# Fitting an antibody to an NAD(P)-binding domain

The binder covers a surface made of exposed strands, the sides of two helices and the loops between them. The target is an NAD(P)-binding domain-containing protein from the Terrabacteria group, possibly just one domain of it, and the binder is an antibody Fv.

Target: MARLRVAVLGLGEAGSAIAQDLLLAGAEVVGFDPVPEKTVPGLLRAQSEAEAAEGASLVLSVNWARVAREVAEKVAPVLRPGQVYADLLSTRQNWGPPL

Starting design: VH: DVQLQESGPSLVKPSQTLSLTCSVTGDSVTNSRWSWIRKFPGNRLEYMGYVFLKDSKGYNPSLKSRISITRDTSKNQYYLDLNSVTTEDTATYYCANGLLDYWGQGTLVTVSA VL: DIVLTQSPATLSVTPGNSVSLSCRASQSIEYLLHWYQQKSHESPRLLIKFTSQLVSGIPSRFSGSGSGTDFTLSINSVETEDFGMYFCQQSYTNLFTFGGGTKLEIK

Here is the predicted structure of the unmutated complex.
Amino acid sequence: MARLRVAVLGLGEAGSAIAQDLLLAGAEVVGFDPVPEKTVPGLLRAQSEAEAAEGASLVLSVNWARVAREVAEKVAPVLRPGQVYADLLSTRQNWGPPL
Amino acid sequence: DVQLQESGPSLVKPSQTLSLTCSVTGDSVTNSRWSWIRKFPGNRLEYMGYVFLKDSKGYNPSLKSRISITRDTSKNQYYLDLNSVTTEDTATYYCANGLLDYWGQGTLVTVSA
Amino acid sequence: DIVLTQSPATLSVTPGNSVSLSCRASQSIEYLLHWYQQKSHESPRLLIKFTSQLVSGIPSRFSGSGSGTDFTLSINSVETEDFGMYFCQQSYTNLFTFGGGTKLEIK
Repeated sequence: MARLRVAVLGLGEAGSAIAQDLLLAGAEVVGFDPVPEKTVPGLLRAQSEAEAAEGASLVLSVNWARVAREVAEKVAPVLRPGQVYADLLSTRQNWGPPL
Repeated sequence: DVQLQESGPSLVKPSQTLSLTCSVTGDSVTNSRWSWIRKFPGNRLEYMGYVFLKDSKGYNPSLKSRISITRDTSKNQYYLDLNSVTTEDTATYYCANGLLDYWGQGTLVTVSA
Repeated sequence: DIVLTQSPATLSVTPGNSVSLSCRASQSIEYLLHWYQQKSHESPRLLIKFTSQLVSGIPSRFSGSGSGTDFTLSINSVETEDFGMYFCQQSYTNLFTFGGGTKLEIK
């Protein structure tokens, strides 16, 4: 079975903790946050939300509600059938539809 | 599973450019991190650098003016170019993927007049 | 640069005995320390990732422990196939570094 690849979009306190846990669980993790200084030791950052999401099996958006919509819009063009996109931090109203 | 294979010359003259190819099967070179590592005589390992995703890369500062790592997505290959080599660049060169869980077989490159 | 110092440089052991190999980092690298085995004329093989996580297919006699700056690879009941070089590697920074290695040899 191929390695699980996870994109973590948003590297605030919650996103960074999730990224660290995924790394320790053996997943391949790619992160992105528009604030360049936000990073996690051992995590490589993509240069955009879309780059991080491309090729990942699971895309986790860990952003506040206003930002979460913008992130979903940036990612939608690169999503393919079989990828899972989940919004973990915003309100339930911002749960994105399958793209 | 991912498989990697190095290819290129085994002998390079001083001042020339060392050029190596890593051929990849089982994954795309646009996914994850793709690295070059070398092992010197005496068993010292040195991480040389990487390409990551589409256009991110990082180089060991001791090599930064001499090293270039590039890729060709249509061939699913990535490359090492090391300029202005000296005999101190004699080593076994490896390509590797991810957190270095997959390695090529390695290729010995000797730099000699 | 994060310097990883491995000790001892050479460790002689009779098969069946247990050993511990040390890796010390010049600064905290949290849990981001990995162990490799390299036998002659082979590529390095990942044994343990993230300090203590045994890689699939690696015998359970290998284990890892530590955190921060001090890390240990333990081999319980060394077998003849275990002789070779052992390296630690940090992934705390994007440009990885390796320890100088420990040679495990038959006593």

All structures and changes in binding here come from computation, not experiment. Numbering is sequential along each chain. Antibody residues carry VH or VL, and unlabelled residues belong to the target. Each trial mutates the running best, initially the starting design.

## The strand face and the loop at target L44

Trial 1. VH F52 rests against V30, L44 and R45, while VH L99 has no steady contact. Is the VH F52->Y + VH L99->Y variant predicted to be a weaker or stronger partner for the target?

Result: Apparently neither. VH Y99 reaches R3 and E28 and hydrogen-bonds to the V29 backbone, but VH Y52 loses R45, and neighbouring CDR-H2 contacts with V30 and E51 disappear. Gains and losses may cancel.

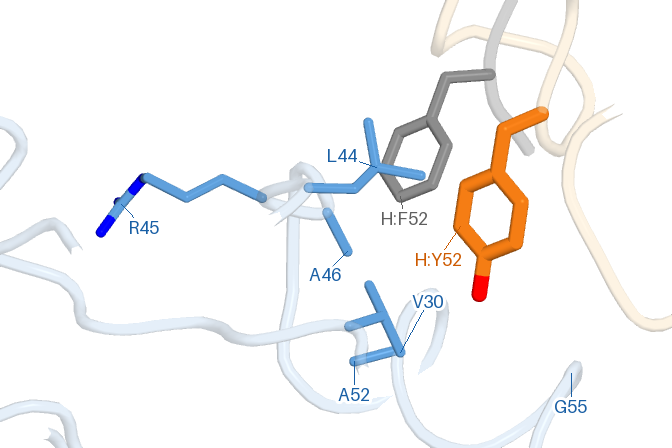
VH F52->Y near target V30, L44 and R45, with the old side chain gray, the new one orange and target residues blue. These views use one predicted model apiece and draw its polar contacts as dashes; the description keeps to bonds found in a majority of the models.

Trial 2. VH F52 and VL N94 both touch L44. Does VH F52->Y + VL N94->Q leave the target bound more firmly, in the model, than the running best does?

Result: No, far less firmly. The variant has no reliable modelled pose. An added hydroxyl and a longer amide might crowd L44, but there are no contacts to check that against.

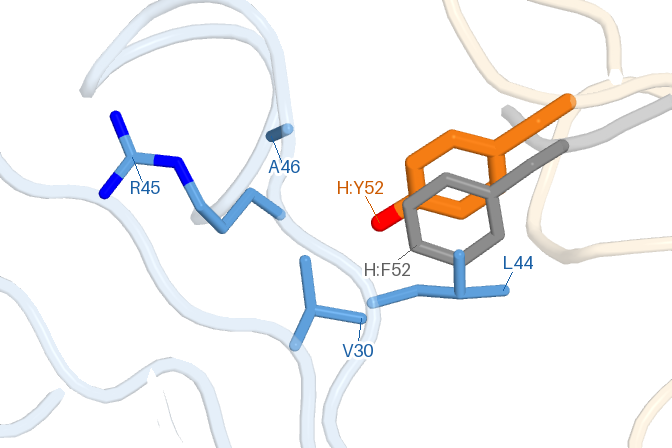
VH F52->Y laid onto the earlier design's pose, beside target V30, L44 and R45.

Trial 3. VH D55 sits near the like-charged E51, and VH L99 lacks a steady partner. Is predicted binding preserved, improved or reduced following VH D55->L + VH L99->Y?

Result: Preserved. VH L55 lies against Q47 and E51, forming backbone hydrogen bonds with both. VH Y99 this time meets L23 and the G42 backbone. Removing a repulsion ought to help, so the contacts leave the tie unexplained.

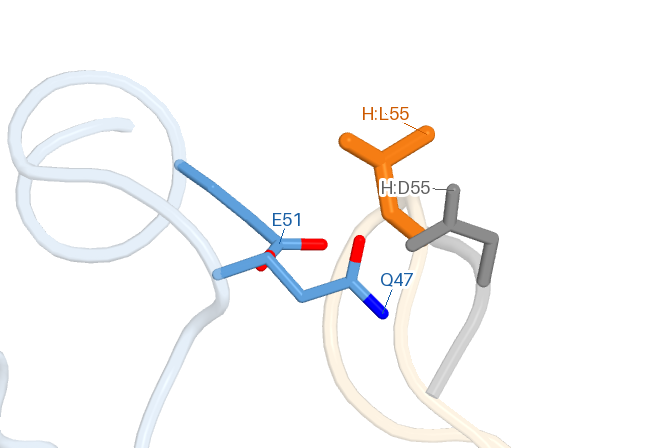
VH D55->L beside target Q47 and E51.

Trial 4. VH F52 covers V30, L44 and R45, and VL Y31 leans on L24. Assuming the VH F52->Y + VL Y31->F variant were built, would it be expected to beat the running best at binding?

Result: Probably not; it would fall short. No dependable pose emerges. Both losing variants so far contain VH Y52, whose hydroxyl may suit this largely nonpolar patch poorly, although trial 1 tolerates it.

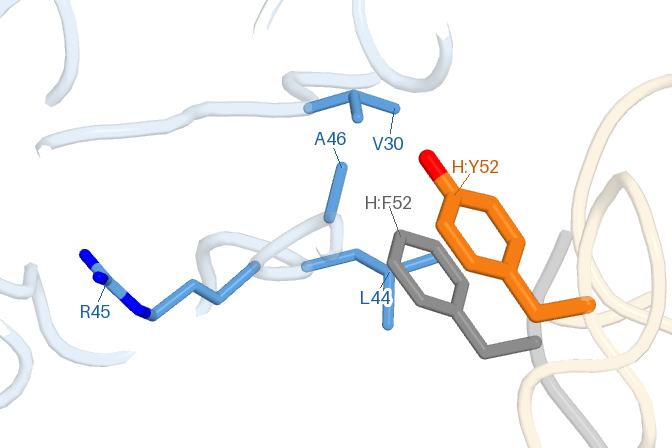
VH F52->Y with target V30, L44, R45 and A46.

Trial 5. VH L99 has no lasting contact, and VL N94 touches L44. Does VH L99->Y + VL N94->Q reduce predicted binding?

Result: No, binding holds. VH Y99 lies against R3 and E28, while VL Q94 keeps L44 and hydrogen-bonds to the L43 backbone. VL K49 now sits near the like-charged R3, possibly offsetting these gains.

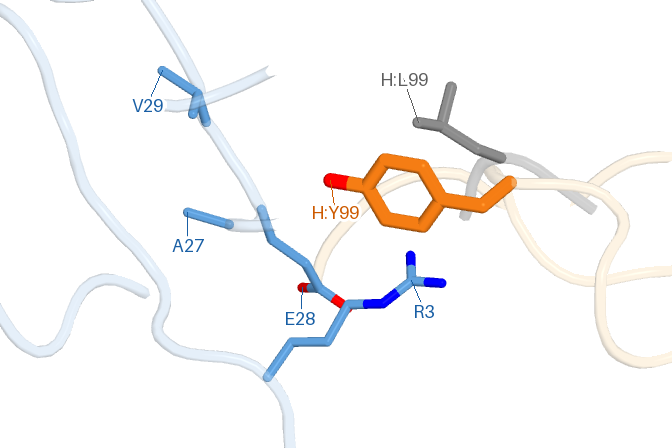
VH L99->Y near target R3, E28 and V29.

Trial 6. VH S56 hydrogen-bonds to Q47, while VH L99 remains unengaged. Is computed binding gained or reduced with VH S56->T + VH L99->Y?

Result: Gained, and this becomes the running best. VH T56 keeps the Q47 bond, and VH Y99 contacts R3 and E28 and bonds to the V29 backbone. Threonine may steady its loop while tyrosine spans a gap. Since the tyrosine's other pairings only tie, the combination may be what matters.

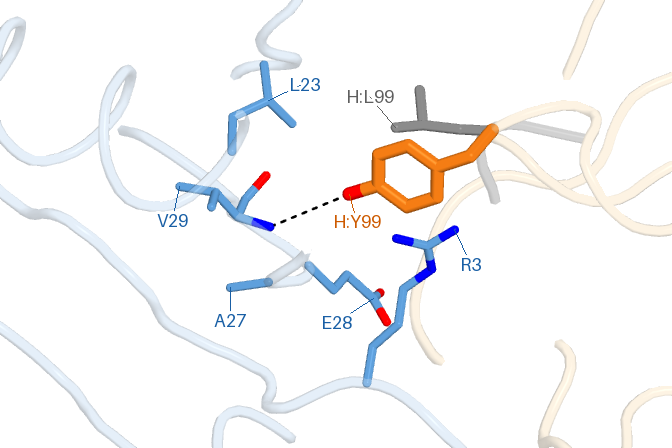
VH L99->Y among target R3, L23, E28 and V29.

## The flanks at target R5 and L24

Trial 7. VH N31 lies against R5, and VH Y50 against L44. Is the VH N31->K + VH Y50->F variant a weaker or stronger partner in the prediction?

Result: Apparently neither. Both contacts survive, and VH K31 adds a backbone hydrogen bond to R5, with small shifts elsewhere. The ring at VH 50 seems able to cover L44 without its hydroxyl.

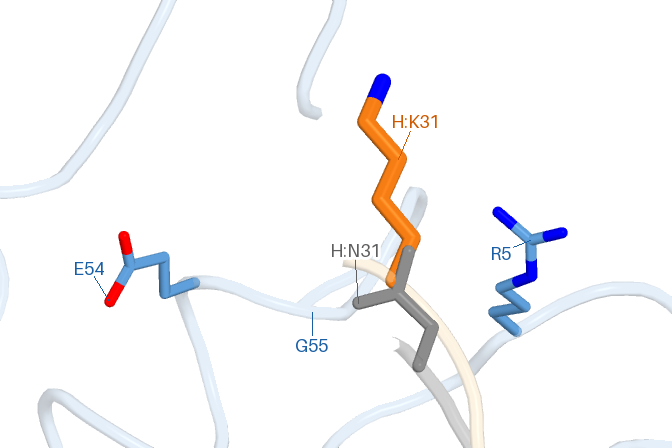
VH N31->K near target R5, E54 and G55.

Trial 8. VL Y31 touches L24, and VL L32 touches P41. Is VL Y31->F + VL L32->F predicted to hold the target more firmly than the running best does?

Result: Yes, more firmly, and both mutations are carried forward. VL F31 stays on L24, while VL F32 covers G42 as well as P41. Flat, nonpolar rings plausibly suit an exposed leucine and a proline-glycine turn, though their separate contributions are unknown.

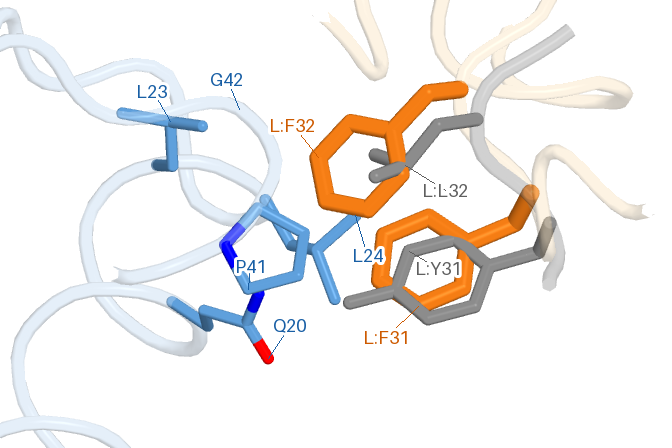
VL L32->F and VL Y31->F facing target L23, L24, P41 and G42.

Trial 9. VH T56 bonds to Q47, and VL F32 covers P41 and G42. Is modelled binding preserved, improved or reduced following VH T56->G + VL F32->E?

Result: Reduced, by a wide margin, with no trustworthy pose. Glycine removes a hydrogen-bonding hydroxyl, and glutamate brings charge to a turn with no countercharge. Either could be responsible.

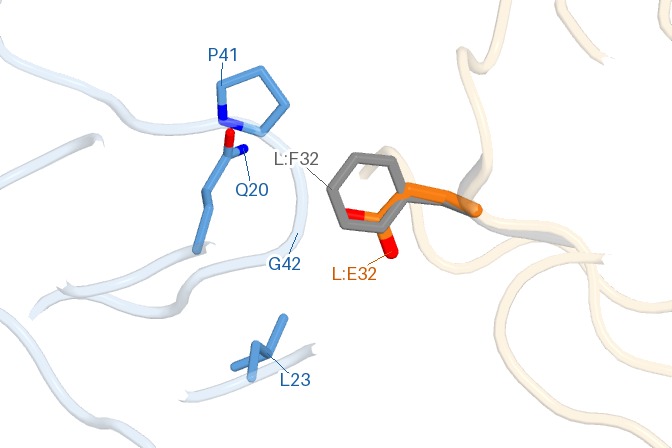
VL F32->E laid onto the earlier design's pose, near target P41 and G42.

## CDR-H3 and the surface around target E28

Trial 10. VH Y99 now touches R3, L23 and E28 and bonds to the V29 backbone. VL F31 meets L24, and VL F32 meets P41 and G42. If VH Y99->L + VL F31->Y + VL F32->L were built, would it be expected to beat the running best?

Result: Probably not; it would fall far short. With these starting residues restored, VH L99 touches only R3 and VL L32 only P41. A new bond from VL Y31 to the Q20 backbone apparently cannot make up for the lost coverage.

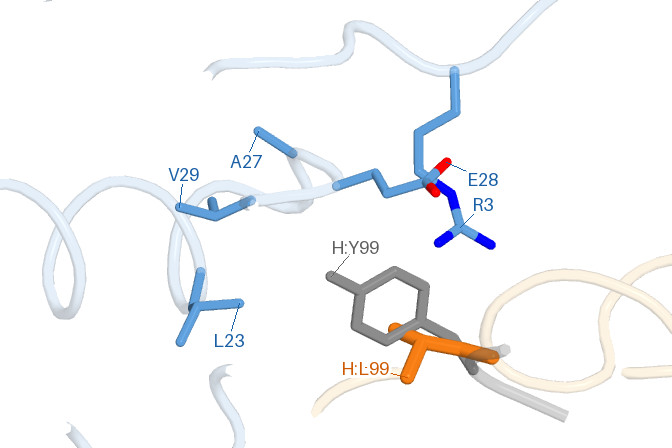
VH Y99->L near target R3, L23, E28 and V29.

Trial 11. VH L53 rests on A46 and E51, and VH Y99 spans R3, L23, E28 and V29. Does VH L53->I + VH Y99->S reduce computed binding?

Result: Yes, sharply. VH I53 keeps only E51, VH S99 makes just a hydrogen bond to R3, and VH K54 loses its backbone bond to E51. Serine is probably too short to replace the ring, but the CDR-H2 losses may also count.

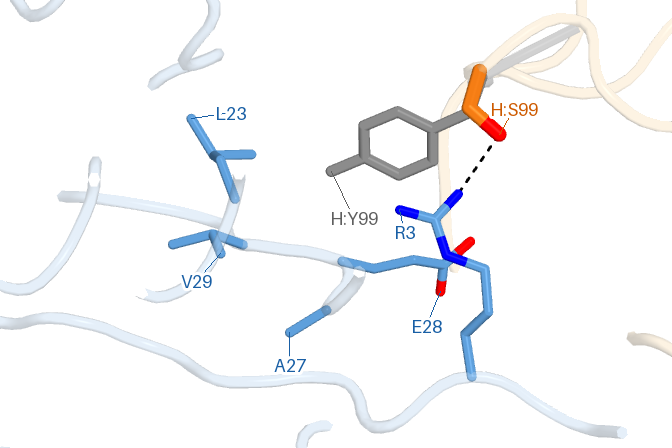
VH Y99->S with target R3, L23, E28 and V29.

Trial 12. VH S32 hydrogen-bonds to E28, and VH Y50 touches L44. VL Y92 lies on P41 and bonds backbone to backbone with G42. Is predicted binding gained or reduced with VH S32->I + VH Y50->H + VL Y92->L?

Result: Greatly reduced, and the model finds no convincing placement. Isoleucine has no hydroxyl to offer E28, and both tyrosines give way to smaller side chains, so the cause could lie at any of these sites.

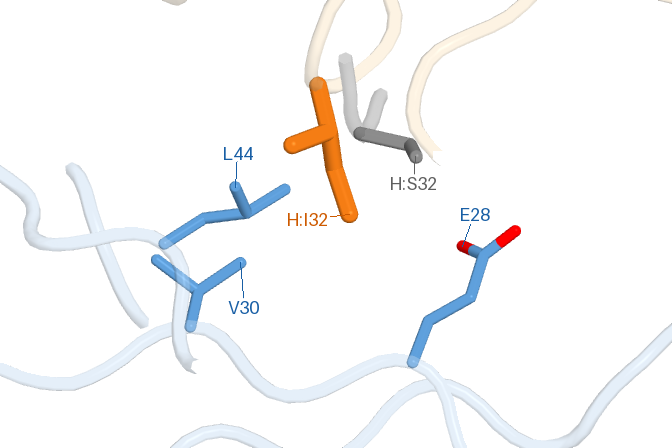
VH S32->I beside target E28, V30 and L44.

## CDR-H2 at target E51 and CDR-L3 at target G42

Trial 13. VH L53 contacts A46 and E51, VH D55 only grazes Q47 and E51, and VL N94 touches L44. Is the VH L53->G + VH D55->L + VL N94->Q variant a weaker or stronger predicted partner?

Result: Stronger, it appears, making it the running best. VH G53 hardly meets E51, but VH L55 rests against Q47 and forms a backbone bond with E51. VL Q94 covers L43 and L44 and bonds to the G42 backbone, while VH T56 loses its bond to the Q47 side chain. Glycine may let CDR-H2 settle closer once the acid is gone, though no mutation is isolated.

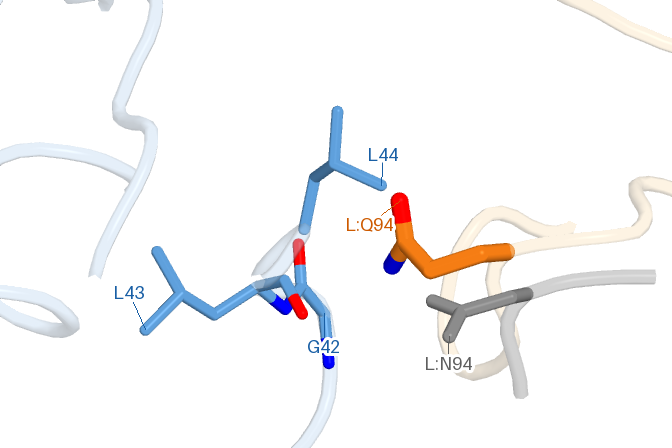
VL N94->Q against target G42, L43 and L44.

Trial 14. VH G53 skims E51, while VL Y92 covers P41 and bonds to G42. Does the model have VH G53->L + VL Y92->T binding more firmly than the running best?

Result: No, much less firmly. VH L53 regains contact with E51, and VL T92 keeps the G42 backbone bond but loses P41. VH F52 also leaves R5. Losing the ring over proline is a plausible cause, as is renewed bulk in CDR-H2.

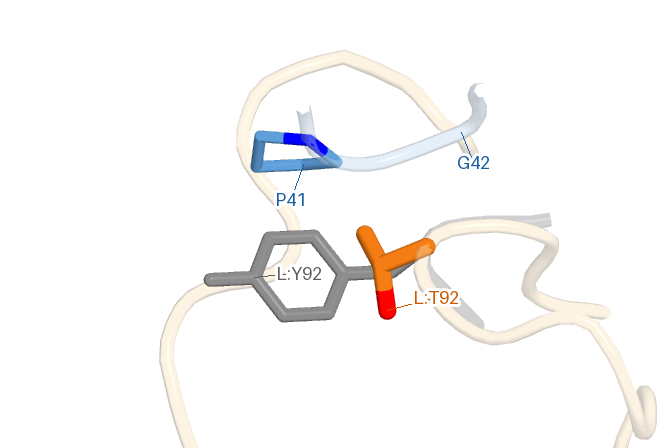
VL Y92->T beside target P41 and G42.

Trial 15. VH F52 now nestles among R5, V30, L44, A46, E51 and A52. VH G98 just brushes E28, and VH Y102 brushes A2. Is expected binding preserved, improved or reduced following VH F52->N + VH G98->L + VH Y102->F?

Result: Reduced severely, with no credible pose. Asparagine would probably underfill the site the phenyl ring occupies, and leucine could clash where glycine approaches E28.

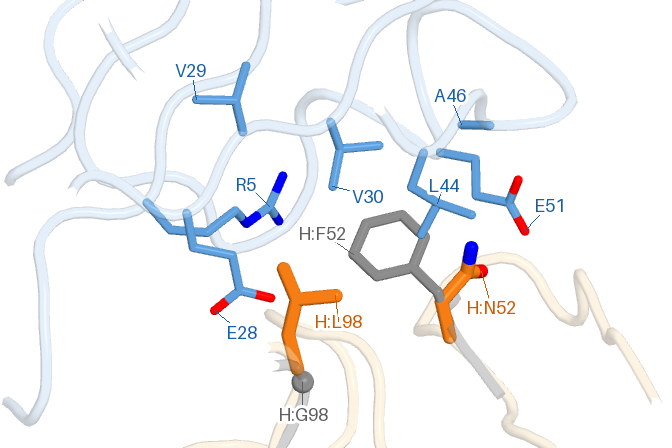
VH F52->N and VH G98->L laid onto the earlier design's pose, near target E28, V30 and L44.

## The charged patch at target R3

Trial 16. VH T30 lightly touches R5, E54 and G55, VH Y99 spans R3, L23, E28 and V29, and VL Q94 meets G42, L43 and L44. Would VH T30->S + VH Y99->Q + VL Q94->N, if built, be expected to beat the running best?

Result: Probably not; they'd be even. VH S30 stays peripheral, and VL N94 touches L44 and bonds to the L43 backbone. VH Q99 lies against R3 and E28, hydrogen-bonding to R3 and the backbones of G26 and A27. Reach and a polar tip may matter more here than a ring.

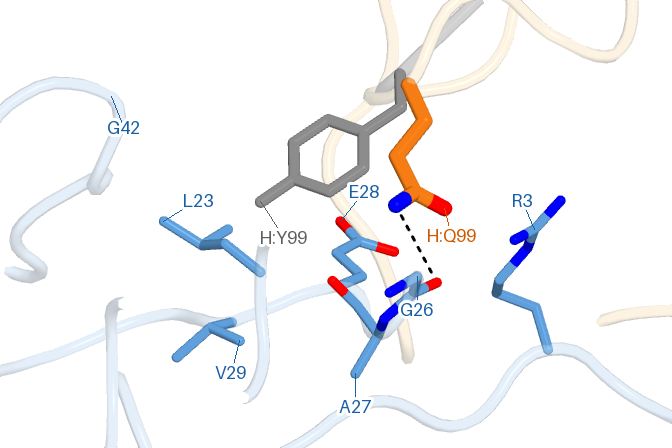
VH Y99->Q among target R3, G26, A27 and E28.

Trial 17. VH Y99 reaches from R3 to the V29 backbone, and VL F32 caps P41 and G42. Does VH Y99->I + VL F32->S reduce modelled binding?

Result: Yes, heavily, leaving no reliable pose. Isoleucine lacks both the reach and the polar tip, while serine would probably leave the turn uncovered.

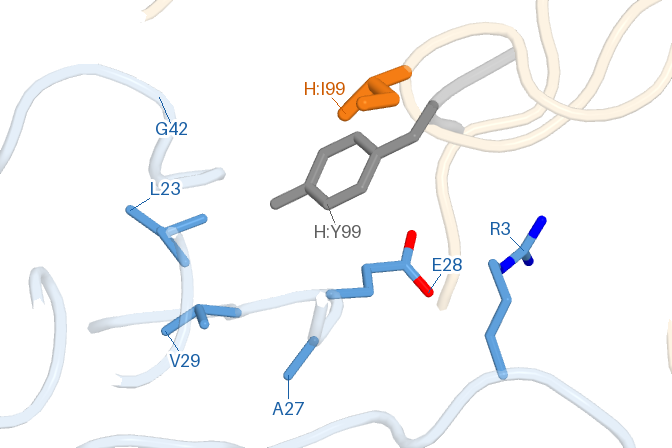
VH Y99->I near target R3, L23, E28 and V29.

Trial 18. VH R33 touches L44 and makes a backbone bond with E28. VH D101 forms a salt bridge with R3, and VL S91 grazes G42. Is predicted binding gained or reduced with VH R33->D + VH D101->Q + VL S91->T?

Result: Reduced, and by a lot; the pose is too uncertain to read. Aspartate would put a negative charge near E28, and glutamine cannot maintain the salt bridge, so electrostatics is a likely factor.

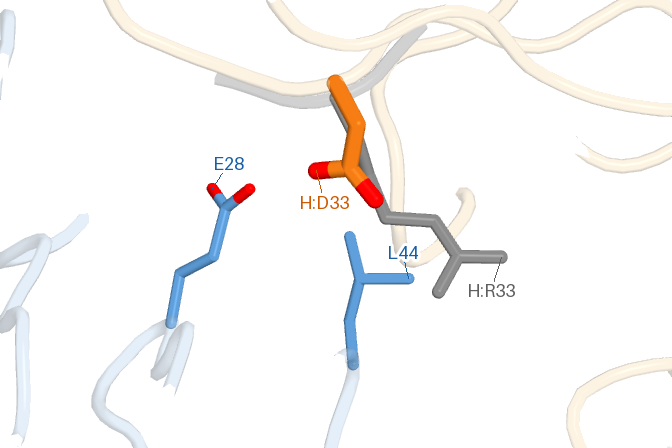
VH R33->D laid onto the earlier design's pose, with target E28 and L44.

## What this target wants

The overall best comes from trial 13. It has a confidently modelled interface and is predicted to bind far better than the start. It carries VH L53->G + VH D55->L + VH S56->T + VH L99->Y + VL Y31->F + VL L32->F + VL N94->Q.

Final design: VH: DVQLQESGPSLVKPSQTLSLTCSVTGDSVTNSRWSWIRKFPGNRLEYMGYVFGKLTKGYNPSLKSRISITRDTSKNQYYLDLNSVTTEDTATYYCANGYLDYWGQGTLVTVSA VL: DIVLTQSPATLSVTPGNSVSLSCRASQSIEFFLHWYQQKSHESPRLLIKFTSQLVSGIPSRFSGSGSGTDFTLSINSVETEDFGMYFCQQSYTQLFTFGGGTKLEIK

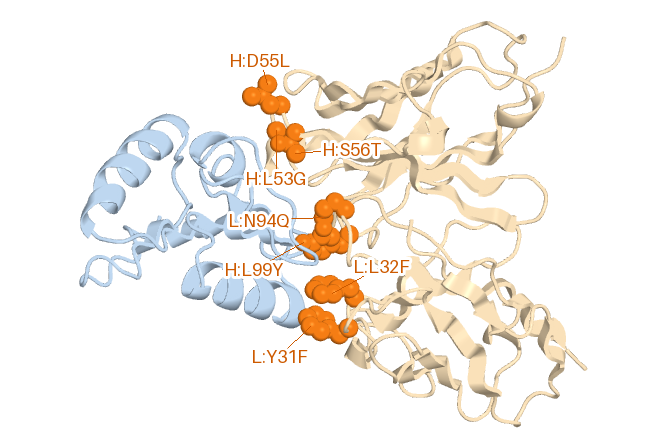
The final complex, with the target pale blue, the binder pale orange and side chains that differ from the start as orange spheres.

The predictions favor aromatic rings over the nonpolar patches: VH F52 at V30 and L44, VH Y50 at L44, VL F31 and VL F50 at L24, and VL F32 and VL Y92 at P41. At VH 99 they favor a long side chain with a polar tip, tyrosine or glutamine, reaching R3 and E28.

Around these, the favored design keeps VH S32 and VH R33 bonded to E28 and VH D101 paired with R3. It approaches Q47 and E51 with an uncharged VH G53, VH L55 and VH T56, and either amide serves at VL 94.

Because mutations always come in groups, the cautions are tentative. The predictions argue against shrinking the rings at VH 52, VL 32 and VL 92, placing leucine, isoleucine or serine at VH 99, introducing acids near P41 or E28, and giving up the salt bridge to R3.